Interviewer: The target is the molybdopterin synthase catalytic subunit from Gammaproteobacteria.

Target sequence: MITLHISEQDFDVNELYQKLVNTNSTAGAVVMFVGKVRDFSQNGGIAGMSLEHYPGMTENALGNILREAESRWGLDAVTAIHRVGRLKVDDQIVFVGVSSHHREDAFLAAQFIMDYLKNDVPIWKKELTQSGEQKWATYNQKEQHAKARWRENVKV

Starting minibinder: MSEEDRILEILIKAFPFVKEMPDEHKEKLKKHFVRVKKYNLAASREPRMSPEEARRYRRSLRELIRRIEKAAETSDEETREVAEELLRVLRRR

Computed backbone of the complex, before any changes:
Amino acid sequence: MITLHISEQDFDVNELYQKLVNTNSTAGAVVMFVGKVRDFSQNGGIAGMSLEHYPGMTENALGNILREAESRWGLDAVTAIHRVGRLKVDDQIVFVGVSSHHREDAFLAAQFIMDYLKNDVPIWKKELTQSGEQKWATYNQKEQHAKARWRENVKV
Amino acid sequence: MSEEDRILEILIKAFPFVKEMPDEHKEKLKKHFVRVKKYNLAASREPRMSPEEARRYRRSLRELIRRIEKAAETSDEETREVAEELLRVLRRR
Repeated sequence: MITLHISEQDFDVNELYQKLVNTNSTAGAVVMFVGKVRDFSQNGGIAGMSLEHYPGMTENALGNILREAESRWGLDAVTAIHRVGRLKVDDQIVFVGVSSHHREDAFLAAQFIMDYLKNDVPIWKKELTQSGEQKWATYNQKEQHAKARWRENVKV
Repeated sequence: MSEEDRILEILIKAFPFVKEMPDEHKEKLKKHFVRVKKYNLAASREPRMSPEEARRYRRSLRELIRRIEKAAETSDEETREVAEELLRVLRRR
């Protein structure tokens, strides 16, 4: 079962956890990741961020990633929620949850999803500085390197 | 002109704000749609979802298709051919 949502609205981690475990009561492992807005970047302090996306493109990209993860590791359930719009420091940005019969598969799938989400899902960040300026976030080599670990076995 | 460059041209027409993006953002977007072609060909099924989530997903996909169709109408023959190939993949779902 795949749950996919791109929204400005916040999400409730406990509700998402309950959905993951209720989809298959015999699953042995649940792994969850939550990303939050940090208060600093390479260029100093930030007050928040604005997340832009294009409807259709975002959902298509994320859906393809979730389906590949579900198939590759035989997941019982997978959930990805990504916020868009204006966010403040400490706001939740993204939730990724997976349930599986096997602990290792759950961890690998969650990491795979996050690596591809950060690199290949078209969501763009403008950082809001302490002075009120908006600047597009820069990408770095660490994000490209993170995805490379999947090349030999990836069909996405 | 490469297939990736033609895809970017289609996306700029479909989503005018793409033109304003920094080059590194444009490169990520191109890479995304190359993966959409490859990924959709390898897995032509809609992801399993609840009925409500599936309706939202299908609506979003229809909007993407509509925008690419409109962009193709104003494109040269070679770019239109790339757009039609992408549409063929997207319309399978």

Designer: Every structure and every effect on binding here is computed rather than measured.

Interviewer: Round one makes F15Y and R45L. The binder's loop residue Phe15 rests against target Tyr54 and Met57, and its Arg45, in helix 4, makes a backbone hydrogen bond to target Arg67. Gain, loss or neutral for binding?

Designer: A predicted gain, so this becomes the incumbent, the design to beat. Tyr15 keeps its packing and hydrogen-bonds to the backbone of target Pro55, while Leu45 lies against target Gly63 and Arg67. Either the added hydroxyl or the removal of a positive charge near Arg67 could be responsible.

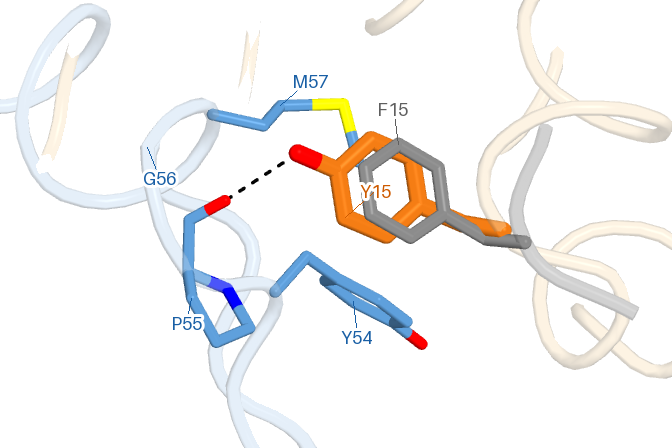
F15Y beside target Tyr54, Pro55 and Met57, with the old side chain gray, the new one orange and target residues blue. Dashes in these pictures mark polar contacts in a single prediction; some don't hold up in repeat predictions, and the text doesn't count them.

Interviewer: Binder Lys28, in helix 3, hydrogen-bonds to the target's Tyr139 and Asn119 backbone, close to its Lys147. Suppose K28R is present. Is the binder poorer?

Designer: No, it is predicted to be better, and the replacement stays. Arg28 keeps the Asn119 bond and still leans on Tyr139, though without that hydrogen bond. It no longer sits close to Lys147, which may ease repulsion.

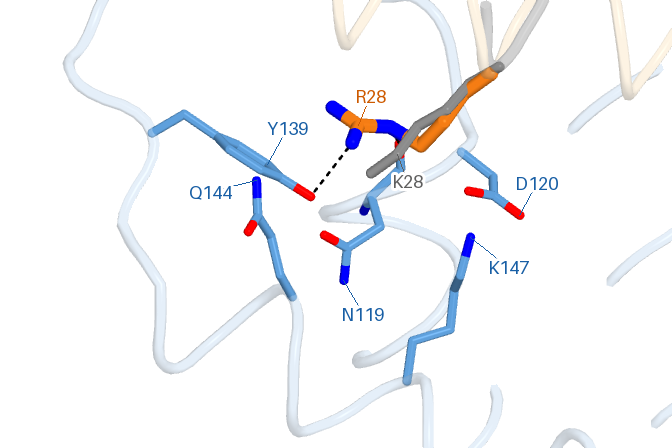
K28R with target Asn119, Tyr139 and Lys147.

Interviewer: The binder's loop residue Tyr39 has no lasting target contact. Claim: Y39R binds better than the incumbent. Agree or disagree?

Designer: Agree, as modelled, and it carries forward. Arg39 only grazes target Asn64, but binder Asn40 gains hydrogen bonds to target Asn60 and Asn64, and binder Arg35 a salt bridge to target Asp120. A few other contacts go, and the benefit is probably indirect.

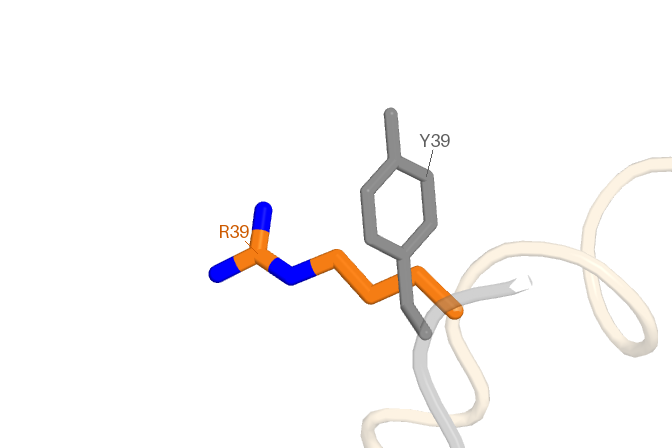
Y39R, with no target residue near enough to draw.

Interviewer: Next come the reversions Y15F and L45R. Binder Tyr15 touches target Tyr54, Pro55 and Met57, and binder Leu45 touches target Ile2 and Gly63. Gain, loss or neutral?

Designer: A large predicted loss, so the incumbent stands. Phe15 cannot hydrogen-bond to Pro55, Arg45 brings a like charge near target Arg67, and the binder shifts position. Both changes plausibly hurt, but their shares are unknown.

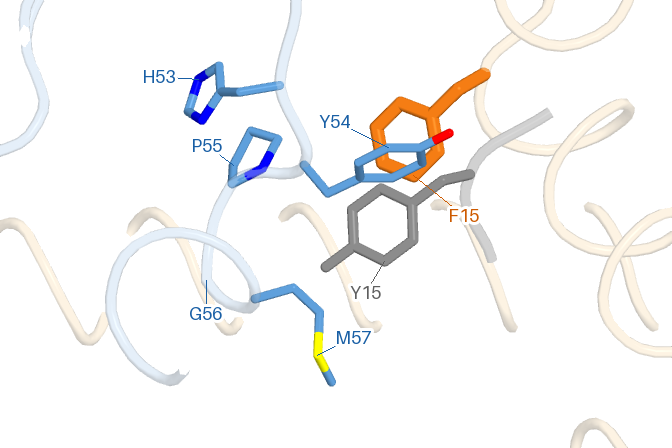
Y15F with target Tyr54, Pro55 and Met57.

Interviewer: Suppose the binder carries V18L and K31R. Its Val18, in helix 2, touches target Tyr54, while its Lys31, in helix 3, has no stable partner. Does binding suffer?

Designer: No, predicted binding improves, and both join the incumbent. Leu18 still meets Tyr54, perhaps fitting the ring more snugly. Arg31 only adds a like charge near target Lys147, so the contacts do not clearly explain the gain.

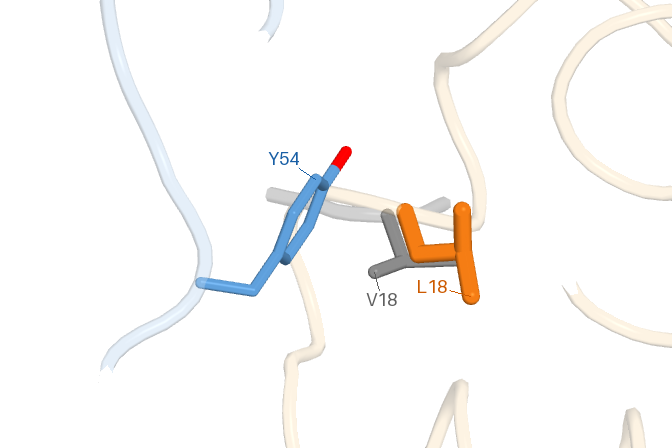
V18L beside target Tyr54.

Interviewer: Binder Glu53, in helix 5, touches and hydrogen-bonds to target Thr3 and forms a salt bridge with target Lys19. Claim: E53D binds better. Agree?

Designer: Disagree; it is predicted to be about equal and is not kept. The shorter Asp53 holds Lys19 but loses Thr3. A new hydrogen bond from binder Arg56 to target His5 may compensate.

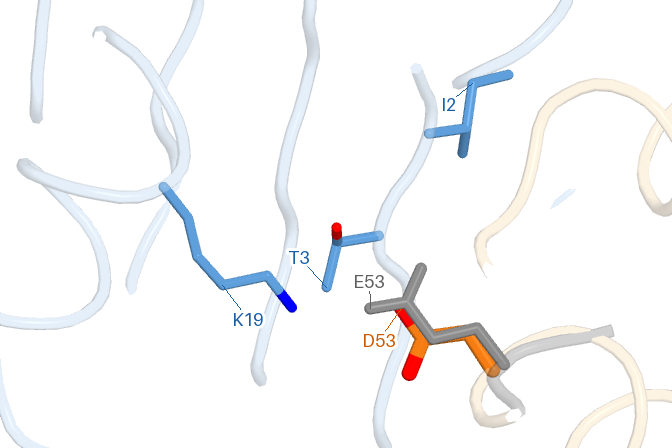
E53D with target Ile2, Thr3 and Lys19.

Interviewer: Binder His25, in helix 3, hydrogen-bonds to target Tyr54. Is H25V a gain, a loss or neutral?

Designer: A computed loss, so His25 stays. Valine touches target Trp124, but its side chain cannot hydrogen-bond. Hydrophobic contact seems a poor substitute for the polar link to Tyr54.

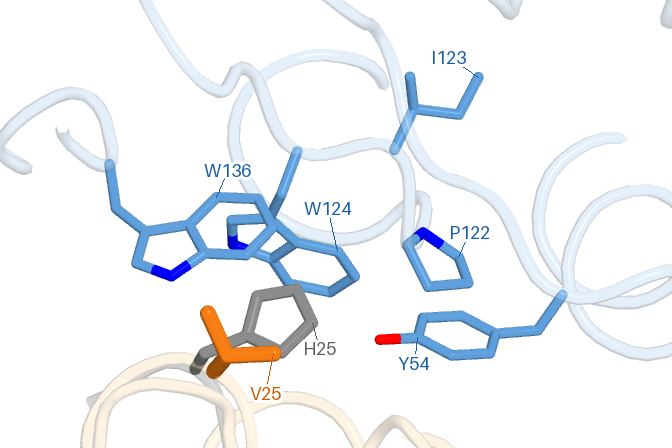
H25V with target Tyr54, Trp124 and Trp136.

Interviewer: Suppose M21R and A42G are present. The binder's loop residue Met21 lies against target Trp124 and Trp136. Its Ala42, in helix 4, touches target Gly63 and Asn64, with a backbone hydrogen bond to the latter. A poorer binder?

Designer: Yes, poorer by prediction, and neither is kept. Arg21 pairs with target Glu52 and retains Trp136 but leaves Trp124. Gly42 makes no lasting contact, and binder Asn40 and Leu41 lose their hydrogen bonds to the target. Flexible glycine may loosen this stretch, though its effect is not isolated.

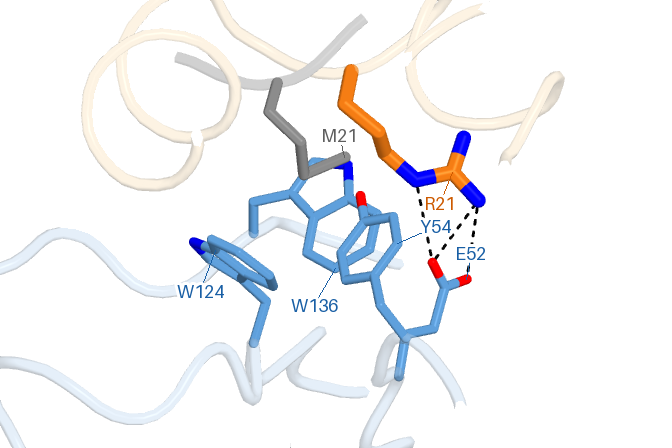
M21R with target Glu52, Trp124 and Trp136.

Interviewer: Binder Phe33, in helix 3, rests on target Met57, and binder Glu53 holds target Thr3 and Lys19. Claim: F33Y with E53D beats the incumbent. Agree?

Designer: Disagree; modelled binding is about equal, so the incumbent remains. Tyr33 still meets Met57, and Asp53 again keeps only Lys19. Preserving the ring and the charge appears sufficient, despite some contact changes elsewhere.

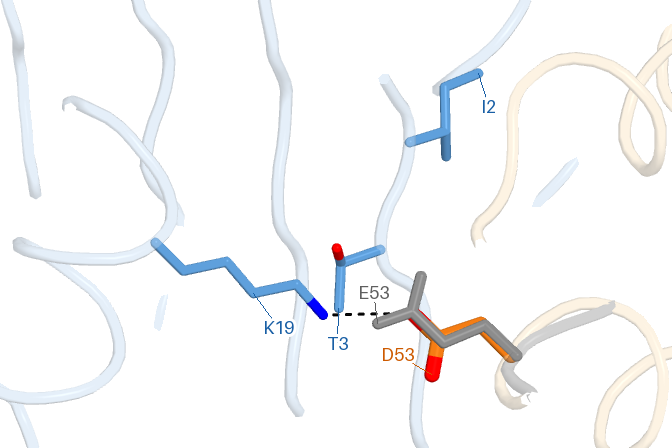
E53D near target Ile2, Thr3 and Lys19.

Interviewer: Now H25V joins E53D, changing the binder's hydrogen-bond partners for target Tyr54 and Thr3. Gain, loss or neutral?

Designer: A predicted loss, and the pair is dropped. Val25 touches target Trp124, and Asp53 retains target Lys19. Given how each fares alone, H25V is the likely cause.

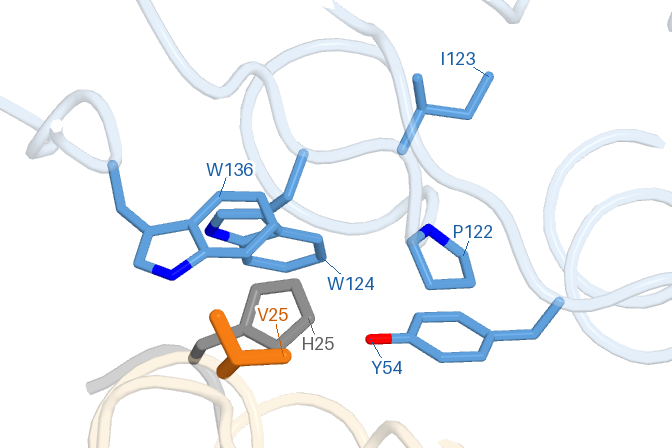
H25V near target Tyr54, Pro122 and Trp124.

Interviewer: Suppose H25V comes with R35K. Binder His25 bonds to target Tyr54, and Arg35 on the same helix pairs with target Asp120, near target Lys147. Is the binder poorer?

Designer: Yes, it is expected to be, and the incumbent holds. Lys35 keeps the salt bridge and avoids Lys147, while Val25 touches target Trp124 and Tyr139. Apparently none of that repays the missing Tyr54 bond.

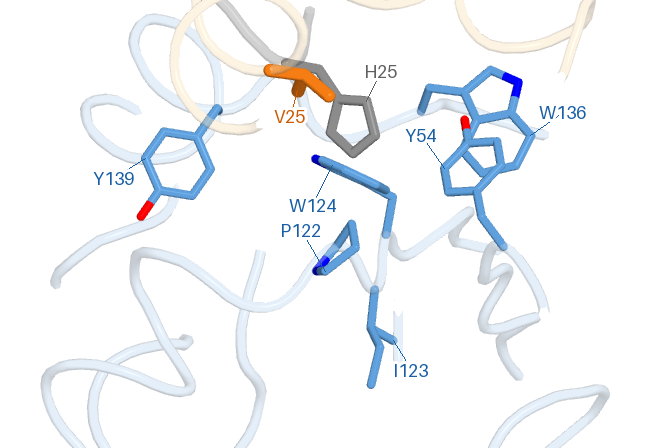
H25V with target Tyr54, Trp124 and Tyr139.

Interviewer: Binder Met21 touches target Trp124 and Trp136, and binder Phe33 touches target Met57. Claim: M21R with F33Y binds better. Agree?

Designer: Disagree; the prediction is about level, and neither is adopted. Arg21 keeps only Trp136. Tyr33 hydrogen-bonds to the target's Met57 backbone and Asn60, while binder His32 and Asn40 lose their Asn60 bonds, so the changes may cancel. Arg21 is tolerated here, which casts more suspicion on A42G earlier.

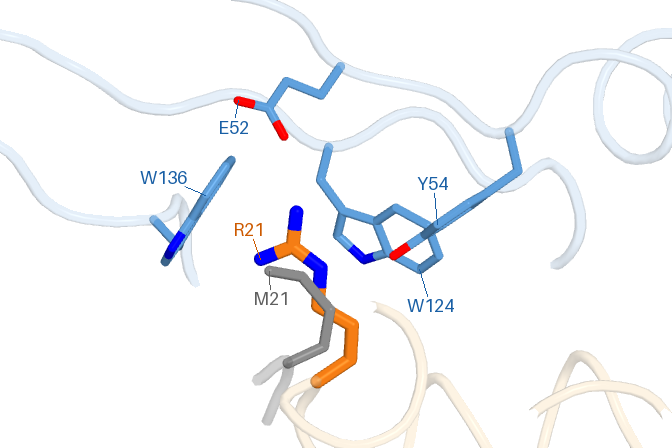
M21R near target Tyr54, Trp124 and Trp136.

Interviewer: Consider R28Y and L64S. Binder Arg28 engages target Asn119 and Tyr139, and binder Leu64, in helix 5, covers target Gly56, Met57 and Asn60. Gain, loss or neutral?

Designer: A large computed loss, so both are discarded. Tyr28 moves to target Asp120, bonding to its backbone, and binder Arg35 loses its salt bridge there. Ser64 only brushes the target, and binder Tyr15 and Leu29 lose contact with Met57. Thinner hydrophobic packing, the disturbed polar network or both could be to blame.

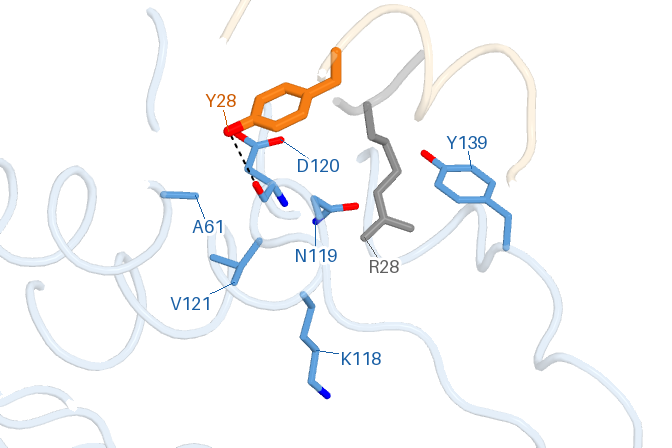
R28Y with target Asn119, Asp120 and Tyr139.

Interviewer: Suppose Y15F and L41M are present. Binder Tyr15 bonds to the target's Pro55 backbone. Binder Leu41, in helix 4, touches target Asn64, Arg67 and Glu68, with a backbone bond to Asn64. Is the binder poorer?

Designer: Yes, far poorer as modelled, and the incumbent stays. Phe15 touches target Tyr54 and Met57 but loses Pro55. Met41 merely rests on Asn64, and binder Asn40 loses its hydrogen bonds. Both Y15F variants fare badly, suggesting that the hydroxyl matters, though neither isolates it.

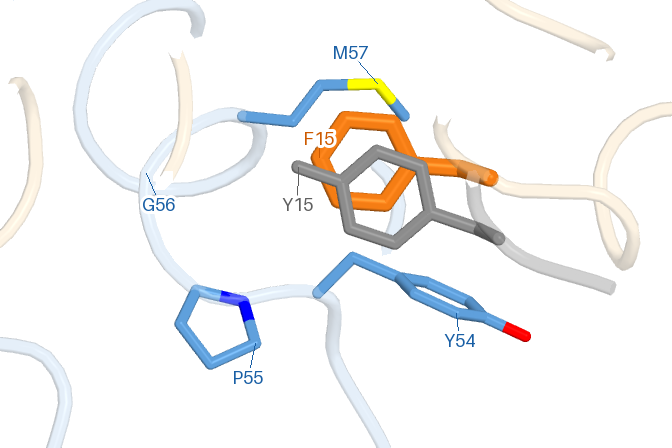
Y15F near target Tyr54, Pro55 and Met57.

Interviewer: Take R48A and S60G. Binder Arg48, in helix 4, bonds backbone to backbone with target Ile2, touches target Arg67 and forms a salt bridge with target Glu70. Binder Ser60, in helix 5, touches target Glu59. Claim: this pair binds better. Agree?

Designer: Disagree; predicted binding is far worse, and neither is kept. Ala48 holds Ile2 but loses Arg67 and Glu70, while Gly60 only skims target Pro55 and Gly56. The lost salt bridge and a helix loosened by glycine are both plausible causes.

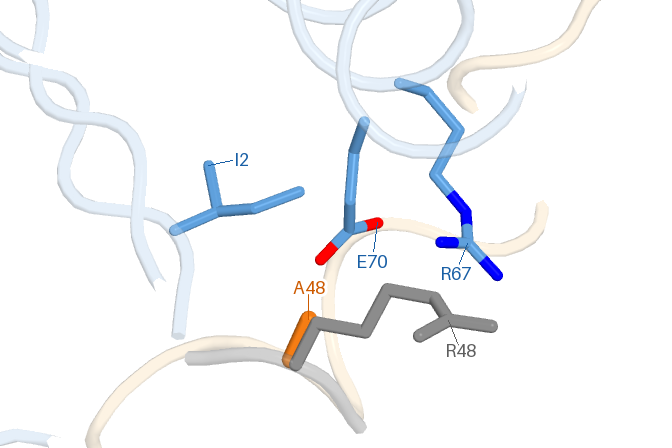
R48A with target Ile2, Arg67 and Glu70.

Interviewer: Which design is best overall?

Designer: The one carrying F15Y, V18L, K28R, K31R, Y39R and R45L. It is predicted to bind far better than the start, with a confidently modelled interface.

Final sequence: MSEEDRILEILIKAYPFLKEMPDEHKERLKRHFVRVKKRNLAASLEPRMSPEEARRYRRSLRELIRRIEKAAETSDEETREVAEELLRVLRRR

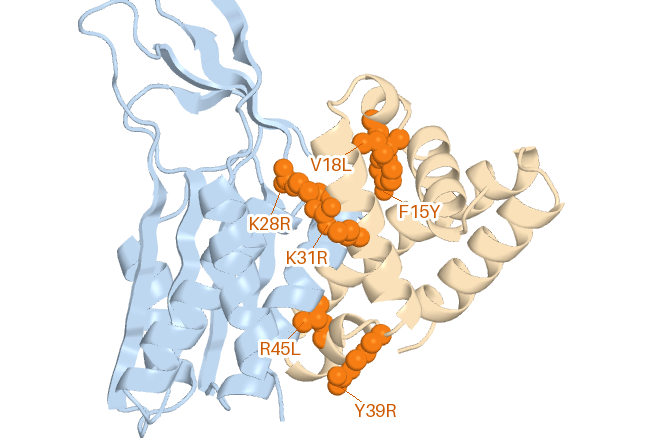
The final complex, with the target pale blue, the binder pale orange and side chains that differ from the start as orange spheres.

Interviewer: What does this target want from a binder?

Designer: The predictions favor hydrophobic cover over the target's Tyr54 to Met57 stretch, supplied by binder Tyr15, Leu18, Leu29, Phe33 and Leu64. They also favor hydrogen bonds there, from binder His25 to target Tyr54 and probably from binder Tyr15 to the target's Pro55 backbone.

Around that patch, they favor arginine at binder position 28, facing target Asn119, and at 39, beside the binder's Asn40 to Ala42 segment that grips target Asn64. The best model also sets binder Leu45 against target Ile2 and Gly63, and pairs binder Arg35, Arg48 and Glu53 with target Asp120, Glu70 and Lys19, respectively.

On the binder, aspartate at 53 and tyrosine at 33 appear tolerated without helping. The clearest thing to avoid is valine at 25. On the weaker evidence of paired replacements, the predictions also disfavor phenylalanine at 15, tyrosine at 28, methionine at 41, arginine at 45, alanine at 48, serine at 64 and glycine at helical positions 42 and 60.